# Nanobody mutations at a tyrosine-centred site on replication protein A

An exposed tyrosine, set in a strand among hydrophobic and basic residues, marks this site on the replication protein A 70 kDa DNA-binding subunit of Striga asiatica. The binder is a 126-residue nanobody.

Target sequence, possibly a single domain: MARFFGTLADVNRATQPFLTLRVVCILESNFELQSNNNIQILFHDEHGSRINAIIRSPSVGLYQDVFKLGKVYVIHNYNVEFNNQRINTTGNRWMLVLNSRTKIYSRAMETFHQH

Starting nanobody: QVQLVESGGGSVQAGGSLRLSCAASGNTSGYKLLGWFRQAPGKEREGVAALVSDDGSTYYADSVKGRFTVSLDNAKNTVYLQMNSLKPEDTALYYCAAFRLILGPRSDPDEESAYWGQGTQVTVSA

In silico complex, binder last:
Amino acid sequence: MARFFGTLADVNRATQPFLTLRVVCILESNFELQSNNNIQILFHDEHGSRINAIIRSPSVGLYQDVFKLGKVYVIHNYNVEFNNQRINTTGNRWMLVLNSRTKIYSRAMETFHQH
Amino acid sequence: QVQLVESGGGSVQAGGSLRLSCAASGNTSGYKLLGWFRQAPGKEREGVAALVSDDGSTYYADSVKGRFTVSLDNAKNTVYLQMNSLKPEDTALYYCAAFRLILGPRSDPDEESAYWGQGTQVTVSA
């Protein structure tokens, strides 16, 4: 699967480019009595398009403290699912699924806030 | 801290070749995604090629597939972009970038910057 640097407009089940995304919001399930906790993240790209991402068990532990609010990351090797959430404030039909194969790289914010 | 220095740009006739170099210095440990980007006047910056150093995977824009090759010389900490069969539409300022892999051990520092070179101009005349 060849992927290149794209935007959220390029994302679908067949096409998963490297994405440069800023963290807008992080929602973590921290209920210690549940073994199926998840992490949900709202991202936007440099054009302002938004997408939800989810990290499900058993991958949650890999992502503890990885994403920081307001920071920009390059994300690769994720899965794409149809966004079935009852309330979808992103307007994006897709959702990202991050797992143990997903690669996260640091990125300076200059792409979103330059000059 | 990482410094990236591009070289090898210049002017060439259509159909010609150039090889860009991106020499990295400093603490390059953990910078596992290495990429080439370009920006032509009046256009958005676009990715050209990338290499993931862990497994050697390479990625190319559709517009350059089969003509450009990205490679890494670990001994020299240098990323190359071999550009063959150049076309006028390849004219742009070319940048290299290095991105730090985050899914490492929890003890990784919170250094969140990618590093970019200053760019090298490639001009392809008809």
């Amino acid at each position: 699967m060849a992927r290149f640097f794209g935007t959220l407009a390029d994302v679908n089940r067949a096409t998963q480019p490297f994405l440069t995304l800023r963290v807008v919001c992080i929602l973590e399930s921290n209920f210690e009595l549940q073994s199926n906790n998840n992490i949900q993240i709202l991202f936007h790209d440099e054009h302002g398009s938004r997408i939800n991402a989810i990290i499900r068990s058993p991958s949650v532990g890999l992502y503890q403290d990885v994403f920081k609010l307001g920071k920009v990351y390059v994300i690769h090797n994720y899965n794409v699912e149809f966004n079935n959430q009852r309330i979808n404030t992103t307007g994006n039909r897709w959702m990202l699924v991050l797992n143990s194969r997903t690669k996260i790289y640091s990125r300076a914010m200059e792409t979103f806030h330059q000059h | 801290q990482v410094q990236l220095v591009e070289s090898g740009g210049g002017s060439v006739q259509a159909g010609g070749s150039l090889r860009l170099s991106c020499a990295a210095s400093g603490n390059t440990s953990g910078y596992k995604l290495l990429g080439w980007f370009r920006q032509a006047p009046g256009k958005e910056r676009e990715g050209v090629a990338a290499l993931v150093s862990d497994d050697g995977s390479t990625y190319y824009a559709d517009s350059v597939k089969g003509r450009f090759t990205v490679s890494l010389d670990n001994a020299k900490n240098t990323v190359y972009l071999q550009m063959n069969s150049l076309k006028p539409e390849d004219t742009a300022l070319y940048y290299c970038a290095a991105f730090r892999l985050i899914l490492g051990p929890r003890s990784d520092p919170d250094e969140e910057s990618a590093y970019w070179g200053q760019g090298t101009q490639v001009t392809v005349s008809a």

All structures and binding outcomes here are computed predictions, not measurements. Numbering is sequential along each chain and follows no antibody scheme.

The tyrosine is target Tyr105, initially contacted by binder Leu33 in CDR1 and Phe99, Leu101 and Ile102 in CDR3. Each mutant is compared with the parent sequence, meaning the best design so far.

## Phe99Thr

Binder Phe99, in CDR3, lies against target Val74, Tyr105 and Arg107. According to the structural model, Phe99Thr greatly decreases binding, and it is dropped.

Threonine touches target Tyr105 and Ser106 but misses Val74 and Arg107. The pose shifts, and binder Ile102 also loses target Tyr105. A small polar side chain probably cannot fill the space the ring occupies.

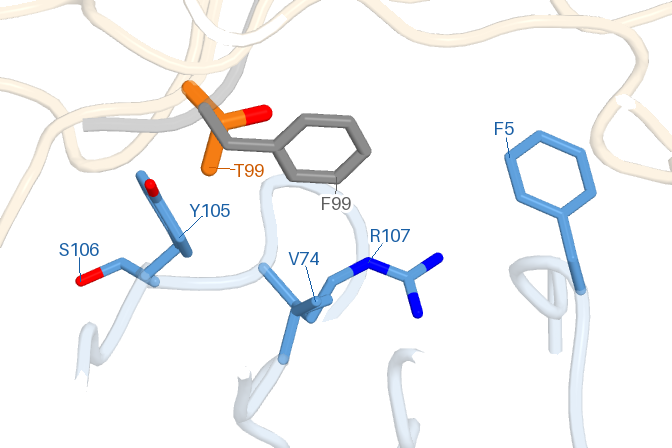
Phe99Thr, with the old side chain in gray, the new one in orange and target residues, including Val74, Tyr105 and Arg107, in blue. In every panel, a dashed line is a polar contact in that particular model; a bond that most other predictions lack is treated as absent in the text.

## Glu112Pro

Binder Glu112, in CDR3, forms a salt bridge with target Lys71 and a backbone hydrogen bond with target Arg107. When introduced into this binder, Glu112Pro is predicted to impair binding, so glutamate stays.

Proline holds no stable contact with the target. It lacks both the charge and a backbone NH, and its ring may also constrain the loop unfavorably.

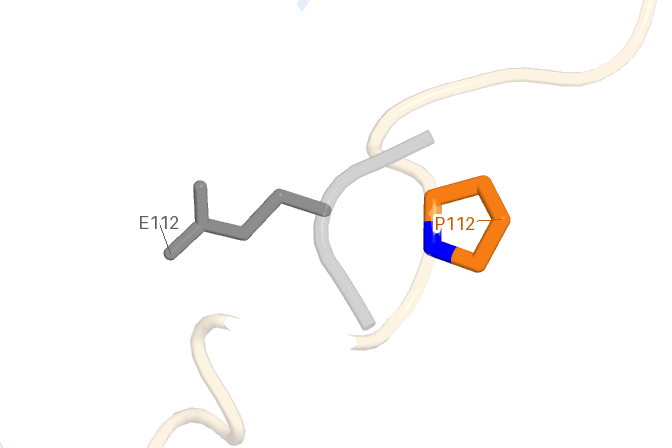
Glu112Pro, with the old binder overlaid on the new pose and no target residue near enough to draw.

## Ser113Gly

Binder Ser113, in CDR3, only grazes target Ser106, Arg107 and Ala108. For the Ser113Gly mutant, the modelled interface binds about the same, and the parent sequence stands.

Glycine skims the same residues, suggesting that the serine hydroxyl contributes little here.

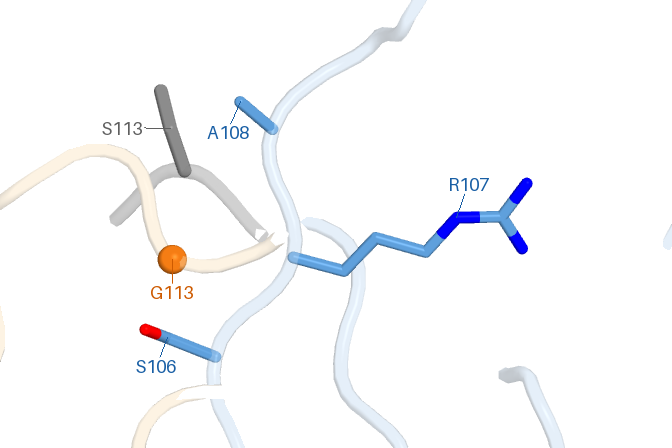
Ser113Gly beside target Ser106, Arg107 and Ala108.

## Phe99Arg

This mutation puts a long, charged side chain where the binder's ring meets target Val74, Tyr105 and Arg107. In the model, Phe99Arg decreases binding and is not kept.

Arginine still reaches target Val74 and Tyr105, but trades Arg107 for Ser106. A positive charge may be poorly suited to a partly hydrophobic patch beside a target arginine.

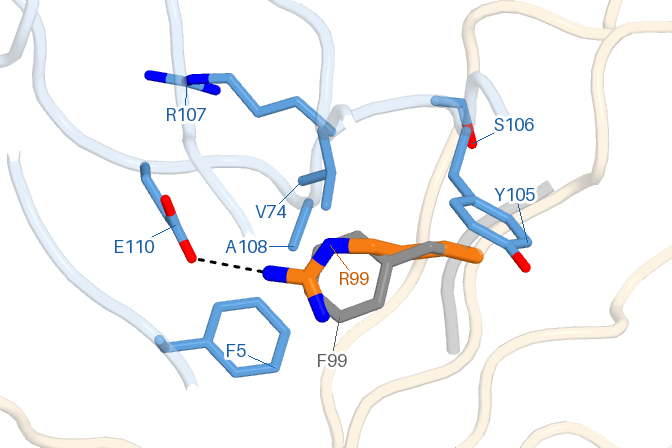
Phe99Arg among target residues including Val74, Tyr105, Ser106 and Arg107.

## Leu33Met

Binder Leu33, in CDR1, rests on target Phe18 and Tyr105. Introducing Leu33Met impairs predicted binding, so leucine remains.

Methionine keeps these partners and adds target Phe5, while binder Ala61 loses target Phe4. The extra reach brings no benefit, perhaps because branched leucine fits these rings with less flexibility to give up.

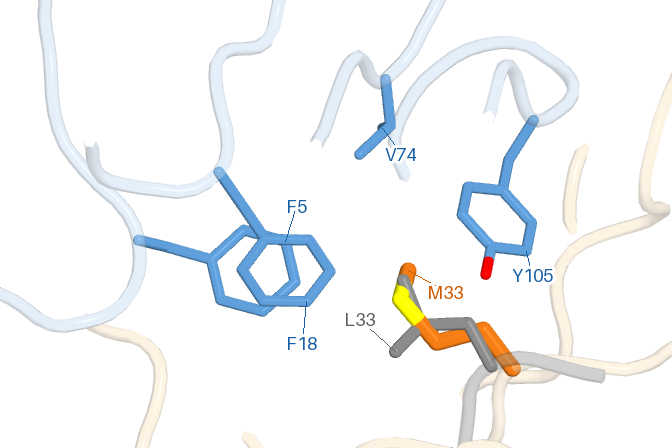
Leu33Met with target Phe5, Phe18, Val74 and Tyr105.

## Phe99Tyr

Here a hydroxyl is added to the binder ring that contacts target Val74, Tyr105 and Arg107. The Phe99Tyr mutant is computed to bind worse and is set aside.

Tyrosine touches the same residues, so the contacts do not explain the loss. One possibility is that its hydroxyl is partly buried without a hydrogen-bond partner.

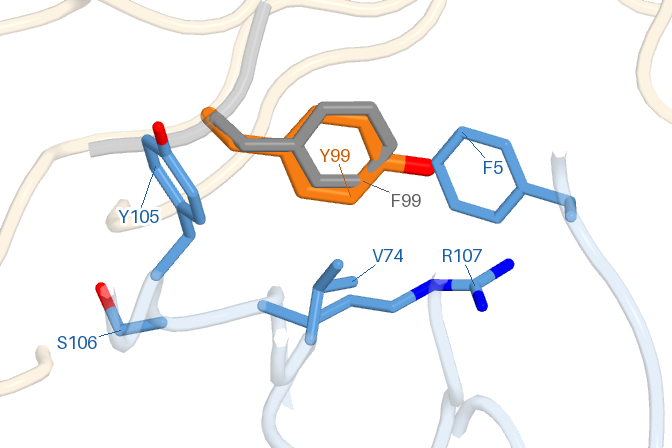
Phe99Tyr near target residues including Val74, Tyr105 and Arg107.

## Gly104Lys

Binder Gly104, in CDR3, has no lasting contact with the target. According to the structural model, Gly104Lys increases binding, and this mutant becomes the parent sequence.

Lysine lies along target Leu62, Tyr63 and Ser100 and hydrogen-bonds to the backbone of target Thr102. Binder Arg106 also gains target Val66, though binder Leu101 loses target Lys103. The gain plausibly comes from a long aliphatic stem that covers hydrophobic surface while delivering a polar tip to the backbone.

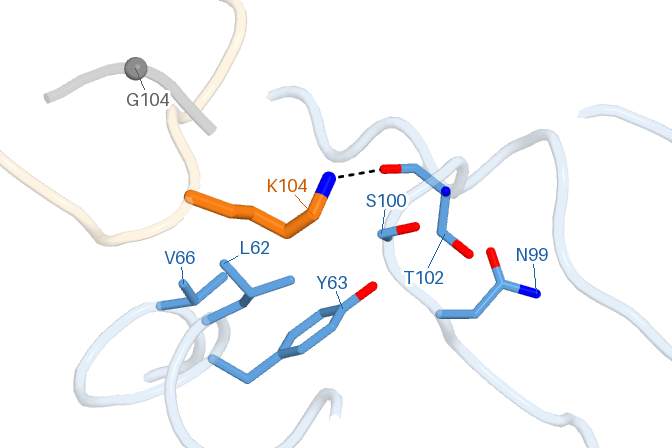
Gly104Lys with target residues including Leu62, Tyr63, Ser100 and Thr102, the old binder overlaid on the new pose.

## Glu112Pro on the Gly104Lys parent

In this parent sequence, binder Glu112 makes no consistent target contact. When introduced here, Glu112Pro is predicted to impair binding severely, and it is discarded.

Proline makes no stable contact either, but the pose moves: binder Phe99 loses target Val74, and binder Ile102 loses target Tyr105. With no salt bridge at this position to break, altered loop geometry is the likelier cause.

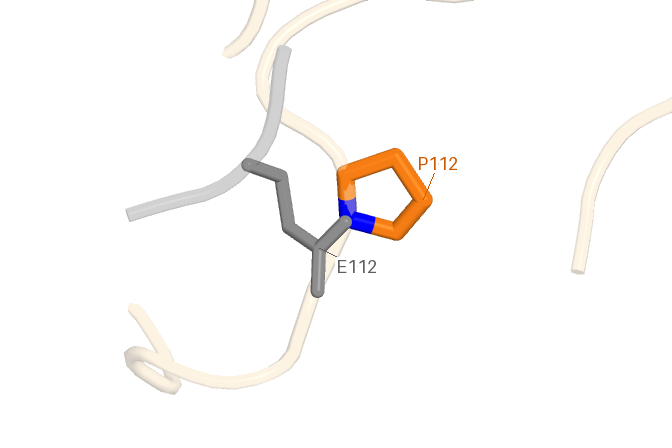
Glu112Pro, with no target residue close enough to be shown.

## Ala114Glu

Binder Ala114, late in CDR3, sits against target Arg107. For the Ala114Glu mutant, the modelled interface binds better, and the mutation joins Gly104Lys in the parent sequence.

Glutamate preserves that packing, adds a salt bridge to target Arg107 and hydrogen-bonds to the backbone of target Ala108. Binder Glu44 loses a hydrogen bond to target His47, but the new polar pairing appears to outweigh it.

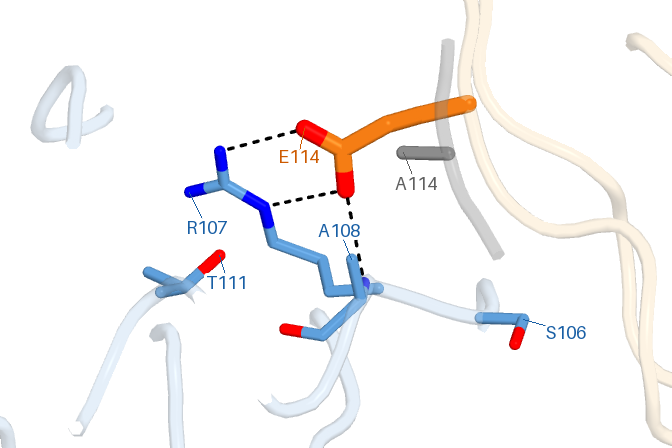
Ala114Glu with target Ser106, Arg107, Ala108 and Thr111.

## Glu112Pro on the Gly104Lys and Ala114Glu parent

Binder Glu112 now just brushes target Ser106. The model indicates that Glu112Pro decreases binding, so the parent sequence is unchanged.

Proline again finds no steady partner. Binder Ser113 gains hydrogen bonds to target Ser106 and Arg107, but binder Lys104 loses target Ser100, and binder Arg106 loses its hydrogen bond to target Val66. These scattered changes fit the idea that proline disturbs the wider loop.

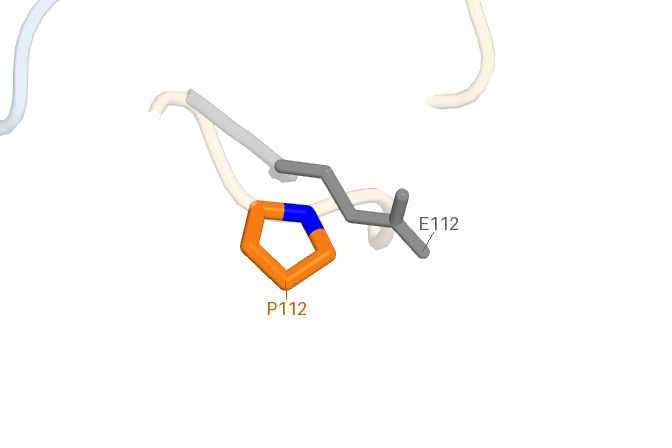
Glu112Pro, with no target residue within drawing distance.

## Ile102Val

Binder Ile102, in CDR3, nestles against target Tyr73, Ile104, Tyr105 and Ser106, with a backbone hydrogen bond to target Ile104. In this binder, Ile102Val has essentially no effect on predicted binding, and isoleucine is retained.

Valine preserves all these interactions, suggesting that the smaller branched side chain suffices. Elsewhere, binder Arg106 loses target Asp65 and Val66, while binder Tyr59 gains a hydrogen bond to target His76.

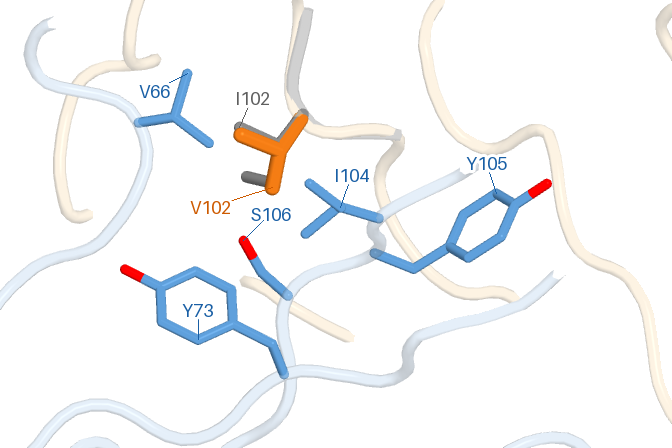
Ile102Val with target Val66, Tyr73, Ile104, Tyr105 and Ser106.

## Lys104Ala

Binder Lys104 spans target Leu62, Tyr63 and Ser100 and bonds to the Thr102 backbone. The Lys104Ala mutant is expected to bind worse, so lysine stays.

Alanine loses those interactions and only grazes target Gln64 and Val66. Binder Arg106 also lets go of target Asp65 and Val66. This suggests that the earlier gain depends on lysine's side chain and not simply on replacing glycine.

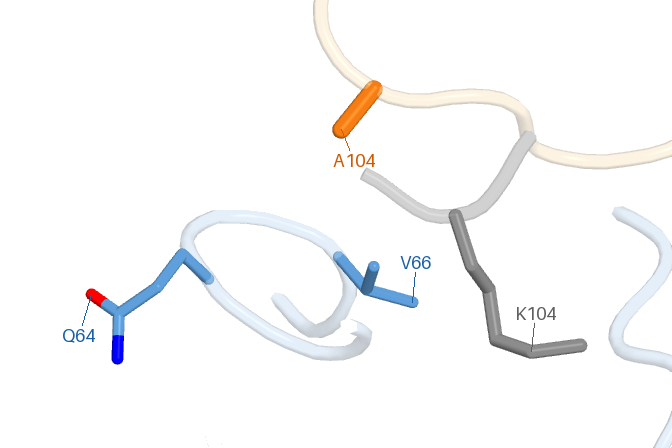
Lys104Ala near target Gln64 and Val66, with the old binder superposed on the new pose.

## Val52Ile

Binder Val52, in CDR2, makes only glancing contact with target Tyr105. According to the model, Val52Ile leaves binding about the same, and it is not carried forward.

Isoleucine comes within reach of target Phe18, His76 and Tyr105, but apparently too loosely to matter.

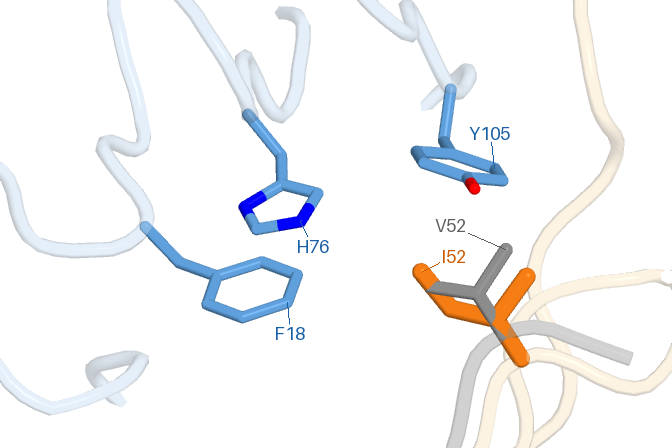
Val52Ile beside target Phe18, His76 and Tyr105.

## Glu114Thr

Binder Glu114 packs and pairs with target Arg107 and hydrogen-bonds to the Ala108 backbone. Introducing Glu114Thr impairs computed binding, so glutamate is kept.

Threonine bonds to the backbone of target Ser106 and Ala108 but gives up Arg107. Binder Glu44 also loses a salt bridge with target Arg3. Since both alanine and threonine fare worse than glutamate, charge and reach probably matter more than backbone hydrogen bonding alone.

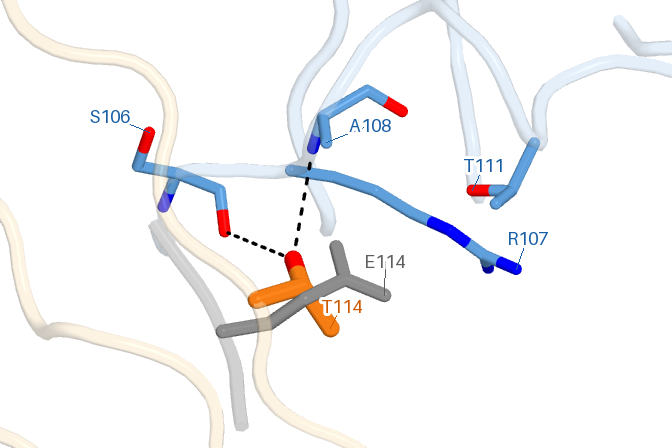
Glu114Thr with target Ser106, Arg107, Ala108 and Thr111.

## Leu101Ile

Binder Leu101, in CDR3, leans on target Lys103 and Tyr105 in this parent sequence. For the Leu101Ile mutant, the predicted interface binds much as before, and leucine remains.

Isoleucine holds target Tyr105 but loses Lys103, while binder Ile102 gains target Val66. The lost contact may be minor, or offset by the new one.

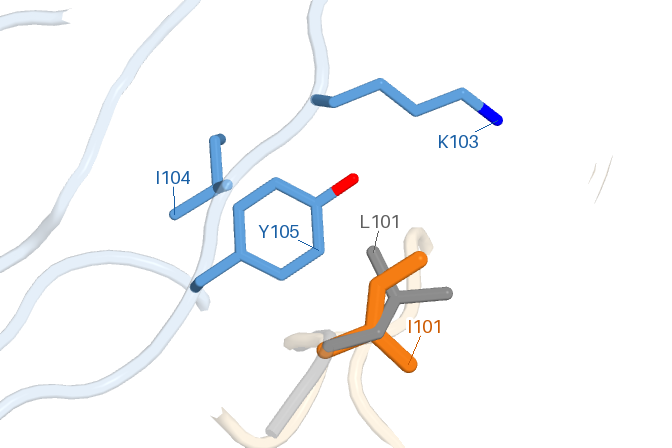
Leu101Ile alongside target Lys103, Ile104 and Tyr105.

## The resulting design: Gly104Lys and Ala114Glu

The best design carries Gly104Lys and Ala114Glu. It is predicted to bind far better than the starting nanobody, with a confidently modelled interface.

Final sequence: QVQLVESGGGSVQAGGSLRLSCAASGNTSGYKLLGWFRQAPGKEREGVAALVSDDGSTYYADSVKGRFTVSLDNAKNTVYLQMNSLKPEDTALYYCAAFRLILKPRSDPDEESEYWGQGTQVTVSA

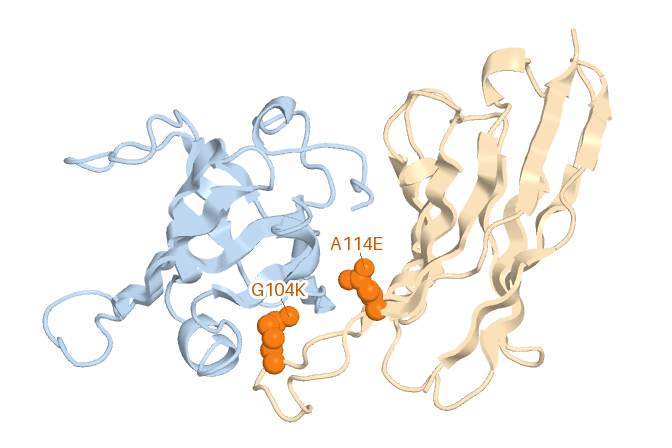
The whole final complex, with the target in pale blue, the binder in pale orange and the Gly104Lys and Ala114Glu side chains as orange spheres.

## What this target wants from a binder

The predictions favor a CDR3 that follows the target's Tyr105 strand, with binder Arg100 and Ile102 making backbone hydrogen bonds to target Ser106 and Ile104. Around that tyrosine, they prefer phenylalanine at binder position 99 and leucine at 33. Similar branched hydrophobic residues are tolerated at 101, 102 and the peripheral 52. The binder's CDR2 and framework also cover target Phe4 and Phe5, although the pairings differ between the starting and final models.

On either side of this core, the models favor lysine at binder position 104, reaching target Leu62, Tyr63 and the Thr102 backbone, and glutamate at binder position 114, pairing with target Arg107. They argue against short, neutral residues at these two positions, against threonine, arginine or even tyrosine at 99, and against methionine at 33. They also disfavor proline at 112, even when that position scarcely meets the target.